Substitutions in a minibinder against LolB

The target is the outer-membrane lipoprotein LolB from Thioalkalivibrio.

Target sequence: MRSMVTVMRGARRAALVLTVLTLAACAARPPAPVVEDAPDAFEAHRALVQRLDPWSLTGRLALDADGQQWHTNVRWRQSGEAFDIRLFGPFGRDAGHVQGDEHGAMLRSSDGERFAADDVDRLVADVLGWRLPVSGMRYWVTGLPAPGTPYRPQYDDAGRLARLEQSGWTVEFQRYRNSPAPALPDRLDLTYDDIRLRVLVDQWNVTP

Starting binder sequence: QKRPSVVYRVDDDEGGPSLDEILARLREANALDPDADYIRINDEITLRRFRRSSAVTRALRDALFGRRRR

All structures here are computed, and every binding outcome is a prediction drawn from them rather than a measurement.

With F to L at position 50, predicted binding is impaired. In a binder loop, F50 rests against target F115 and V127. Leucine keeps F115 but trades V127 for D126, which suggests that the larger ring covers this hydrophobic patch better. The starting sequence remains the working design.

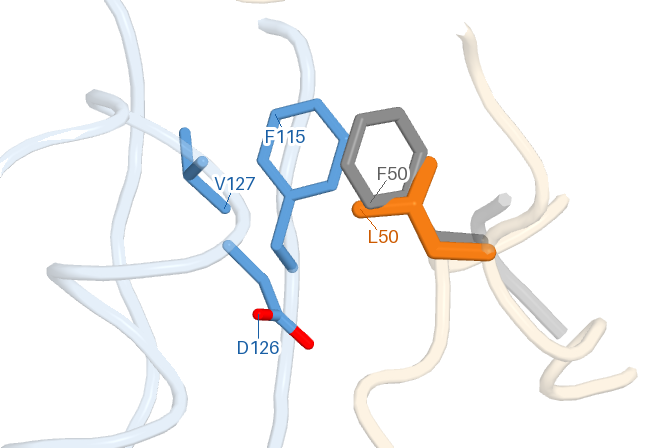
F to L at position 50, with the old side chain in gray, the new one in orange, and target F115, D126 and V127 in blue. The close-ups each come from a single predicted structure, whose polar contacts are dashed; some don't hold up in repeat predictions, and the text doesn't count them.

For L to H at position 64, we expect binding on par with the working design. L64, in the binder's second helix, packs against target L87, G96, L107 and L128. Histidine instead meets target A95 and S110, and its hydrogen bond to S110 may offset the lost hydrophobic packing. The substitution is not kept.

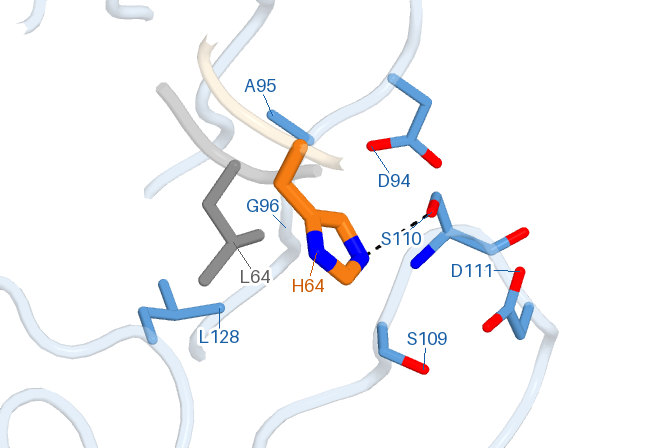
L to H at position 64, with target A95, G96, S110 and L128.

R to N at position 67 is predicted to be neutral for binding. Both side chains lie against target W70 from a binder loop, so this contact appears not to need arginine's length or charge. R67 stays.

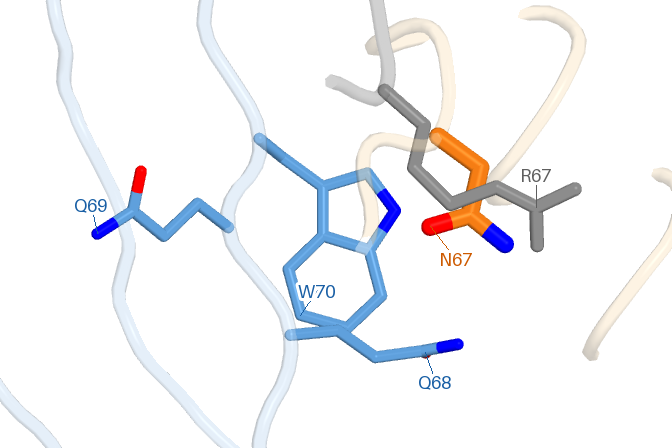
R to N at position 67, with target Q68, Q69 and W70.

The computed effect of R to P at position 68 on affinity is beneficial. In the same loop, R68 touches target H71 and forms a backbone hydrogen bond with target Q69. Proline packs against target Q68 and W70, while binder R69 takes over the bond to Q69. The rigid ring may steady the tail in this shifted alignment. This mutant becomes the working design.

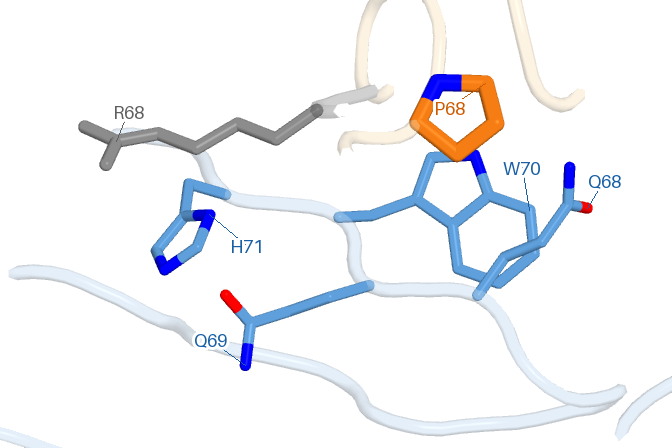
R to P at position 68, with target Q68, Q69, W70 and H71.

Modelled binding is impaired by R to M at position 61. From the second helix, R61 forms a salt bridge with target D66 and a hydrogen bond to the target L128 backbone. Methionine preserves packing on target L128 and W130 and adds W70, but makes neither polar interaction, which probably accounts for the loss. R61 is retained.

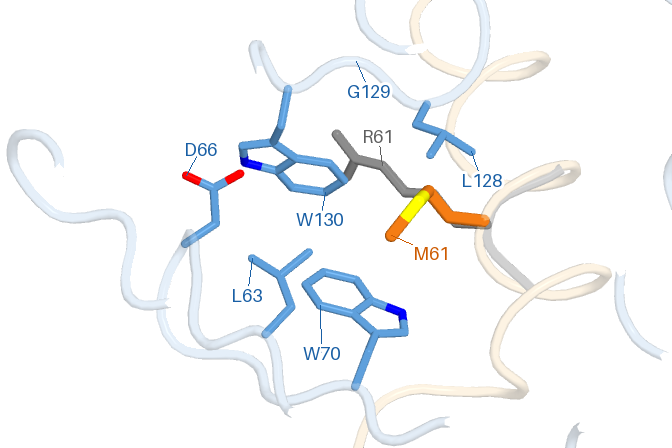
R to M at position 61, with target D66, W70, L128 and W130.

For Y to A at position 8, we expect much weaker binding than the working design's. This residue in the binder's first strand keeps its backbone hydrogen bond with target A116, so its own contacts do not explain the result. Binder L26 and L64 each lose a contact, and the ring may help support the binder's fold. The mutant is discarded.

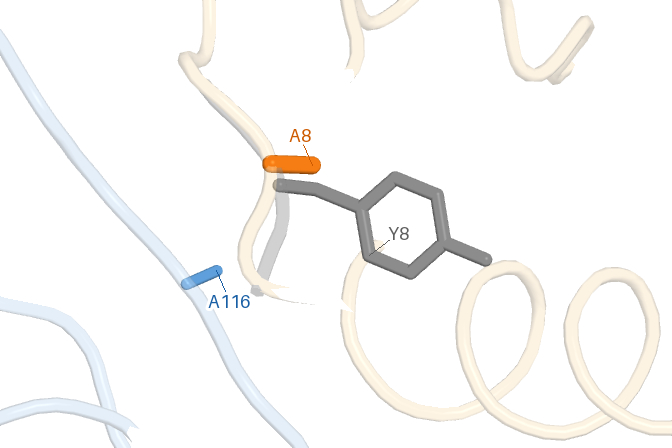
Y to A at position 8, with target A116.

D to A at position 62 counts as a predicted upgrade to binding. Neither residue makes steady contact with the target. Alanine favors helices more than aspartate does and may stabilize the second helix, where binder T57 gains a hydrogen bond to the target V127 backbone, although other contacts are lost. The substitution joins the working design.

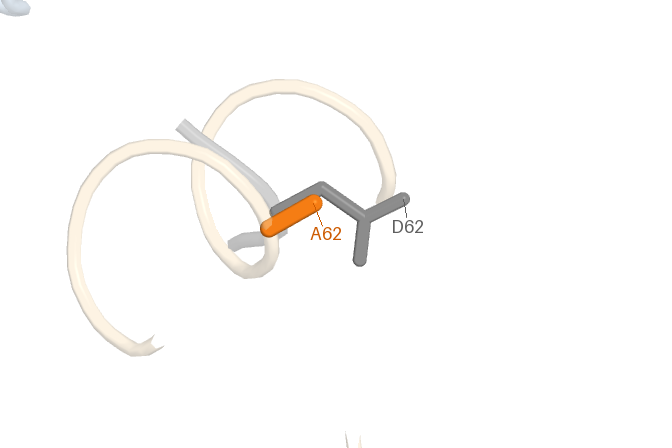
D to A at position 62, with no target residue near enough to draw.

The predicted effect of Y to D at position 8 on affinity is strongly detrimental. Y8 pairs with the target A116 backbone, but the mutant cannot be placed on the target with confidence, so its contacts are unknown. As with alanine, removing the ring may unsettle the binder's strand. Y8 remains.

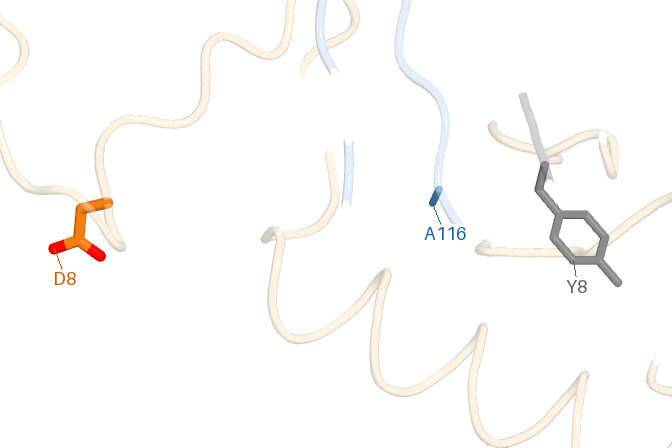
Y to D at position 8, with the mutant overlaid on the earlier design's pose beside target A116.

With F to Y at position 65, computed binding is impaired. At the end of the second helix, F65 packs against target W70, T72 and W130. Tyrosine keeps these and hydrogen-bonds to the target A95 backbone, but binder T57 loses target V127 and L128, and binder L60 loses target F115. Accommodating the hydroxyl may shift the helix. The substitution is dropped.

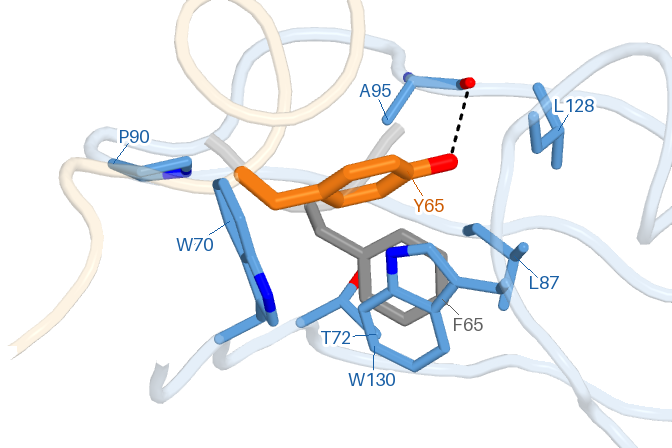
F to Y at position 65, with target W70, T72, A95 and W130.

For L to D at position 19, we expect stronger binding than the working design's. L19, in the first helix, packs against target Q99 and M106. Aspartate keeps M106, hydrogen-bonds to Q99 and forms salt bridges with target R108 and R114. A carboxylate evidently suits this positively charged patch better than leucine. The mutant becomes the working design.

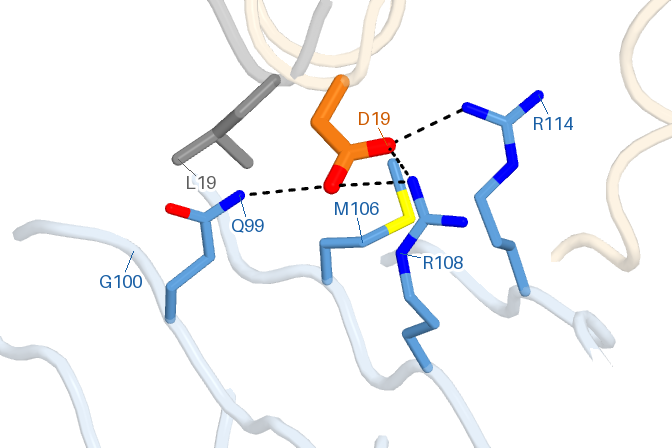
L to D at position 19, with target Q99, M106, R108 and R114.

L to V at position 64 is a predicted downgrade to binding. Valine retains target G96, S109 and L128, but loses L87 and L107, and its backbone bonds to target G96 instead of T72. It is probably too short to fill the site and lacks the side-chain hydrogen bond available to histidine. L64 is kept.

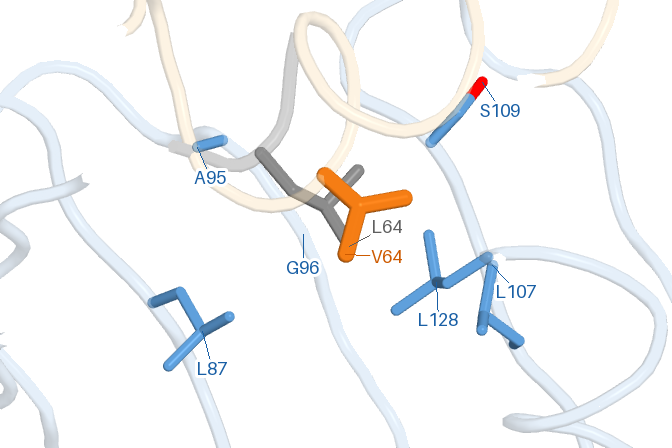
L to V at position 64, with target L87, G96, L107, S109 and L128.

No effect on affinity is expected from T to V at position 46. These similarly sized residues sit in the binder's third strand, and neither touches the target consistently. The working design is unchanged.

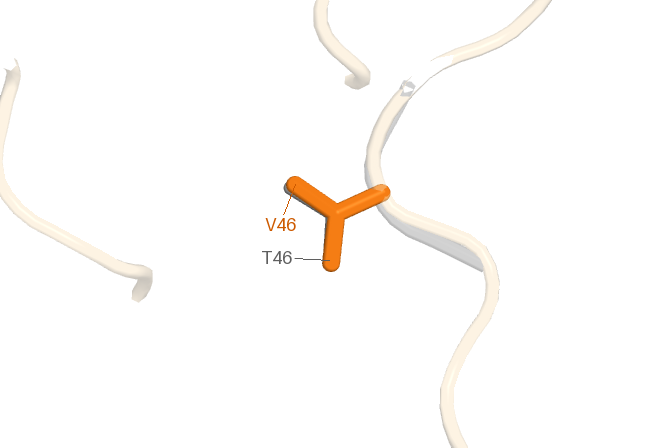
T to V at position 46, with no target residue near enough to draw.

Predicted binding is severely impaired by F to H at position 65. In the working design, F65 contacts target W70, T72, L87 and W130, whereas histidine touches only target P90. Binder T57, L60 and R61 also lose packing. The smaller, polar ring seems unable to anchor the helix in this largely hydrophobic site, and the mutant is set aside.

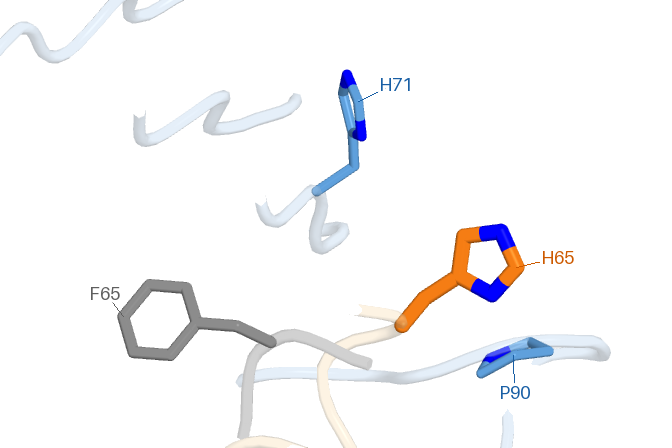
F to H at position 65, with the old binder overlaid on the new pose beside target H71 and P90.

For R to T at position 27, we expect weaker binding than the working design's. R27 extends from the first helix to lie against target H103, which threonine only grazes. Side-chain reach probably matters here, and R27 stays.

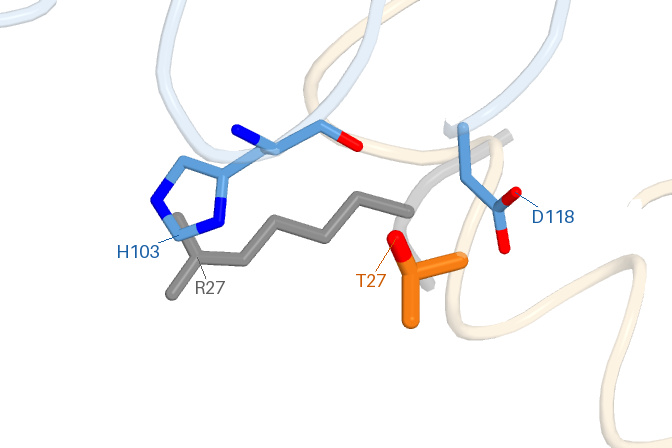
R to T at position 27, with target H103 and D118.

L to K at position 23 amounts to a downgrade in modelled binding. L23, also in the first helix, packs against target A105 and M106. Lysine keeps both and adds a hydrogen bond to target Q99 and a salt bridge with target D101. However, binder D20 now lies near the like-charged D101, and binder R52, T57 and L64 lose polar contacts. These costs may outweigh the gains, and L23 is retained.

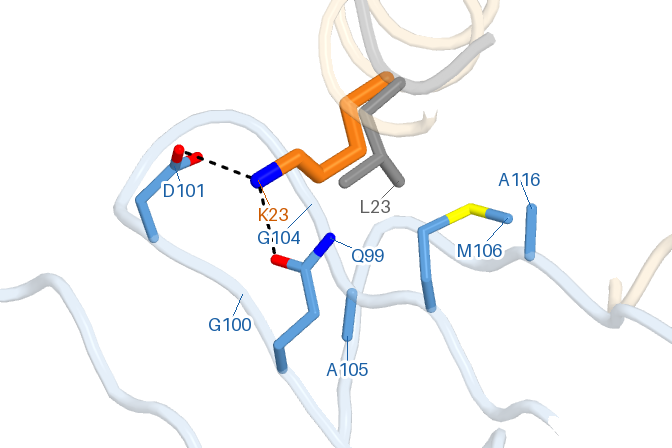
L to K at position 23, with target Q99, D101, A105 and M106.

The expected effect of F to Y at position 65, now in the presence of binder D19, is strongly detrimental to affinity. Tyrosine keeps target W70, T72 and W130 but loses L87, and this time makes no bond to A95. Binder T57 again loses its bond to target V127, consistent with the hydroxyl disturbing the helix's fit. F65 remains.

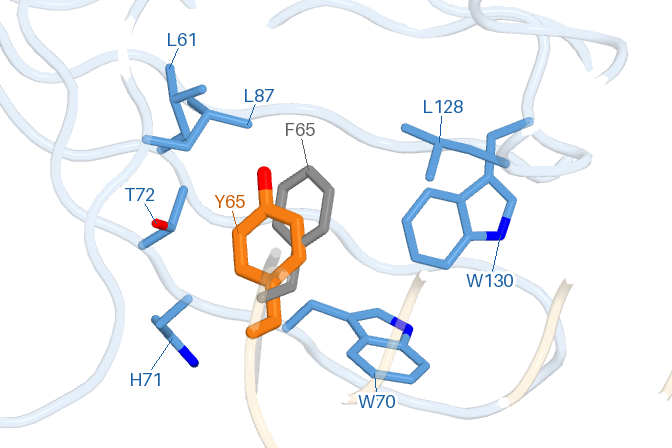
F to Y at position 65, with target W70, T72, L87 and W130.

With R to L at position 61, predicted binding is severely impaired. Leucine still touches target L128 and W130, but gives up the D66 salt bridge, the L128 backbone bond and packing on W70. Binder F65 also loses target W130. Together with the methionine mutant, this suggests that the site needs both length and a charged tip. The substitution is discarded.

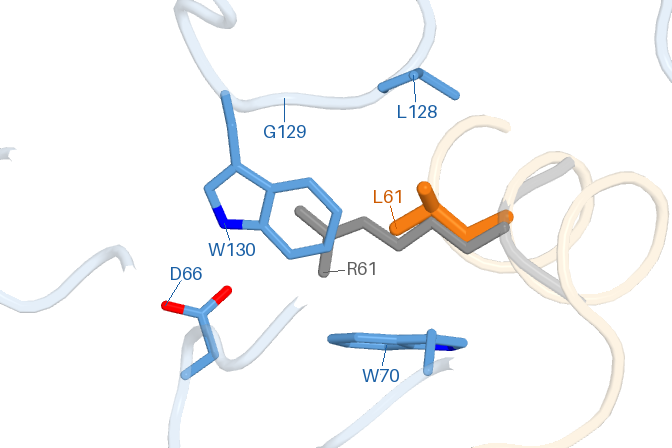
R to L at position 61, with target D66, W70, L128 and W130.

For S to M at position 5, we expect much weaker binding than the working design's. In the binder's N-terminal loop, S5 hydrogen-bonds to target D118 and touches target R122. Methionine contacts target D119 and R122 but loses the D118 bond, as does binder N30. A bulky nonpolar side chain probably disrupts this polar cluster, and S5 is kept.

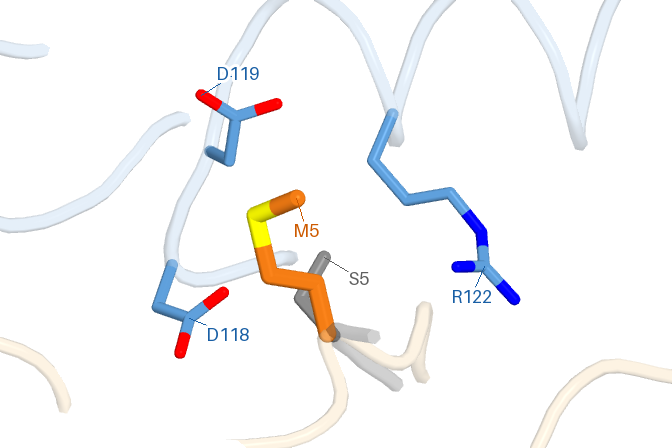
S to M at position 5, with target D118, D119 and R122.

The best design carries R to P at position 68, D to A at position 62 and L to D at position 19. Its interface is modelled with confidence, and its predicted binding is far better than that of the starting design.

Final binder sequence: QKRPSVVYRVDDDEGGPSDDEILARLREANALDPDADYIRINDEITLRRFRRSSAVTRALRAALFGRPRR

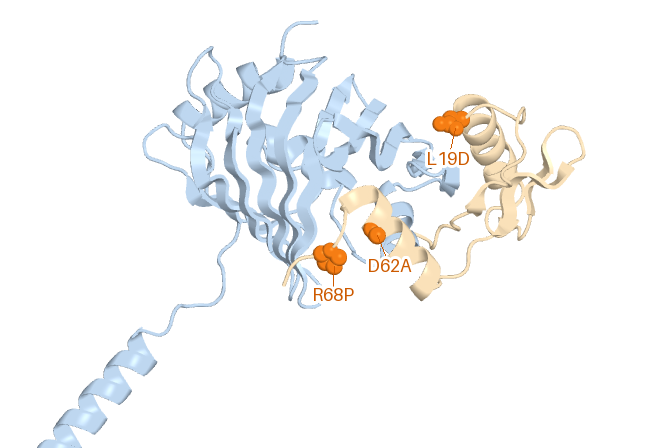
The final complex, with the target in pale blue, the binder in pale orange and the side chains that differ from the start as orange spheres.

Against LolB, the predictions favor a binder strand that pairs with target R114 and A116, with tyrosine retained at position 8, and a helix that covers the hydrophobic surface around target W70, L87, L128 and W130. That helix does best with phenylalanine at 65, arginine at 61 to reach target D66, and leucine at 64, where histidine is also tolerated. Binder F50 covers target F115 and V127, L23 meets target A105 and M106, and R27 reaches target H103. Polar sites favor complementary partners, namely aspartate at 19 for target R108 and R114, and serine at 5 for target D118. Alanine at 62 and proline at 68 appear to help through conformation.

The predictions argue against smaller side chains at binder positions 8, 27 and 50, valine at 64, polar rings at 65, nonpolar replacements at 5 and 61, and lysine at 23, even where a substitution adds a new hydrogen bond or salt bridge.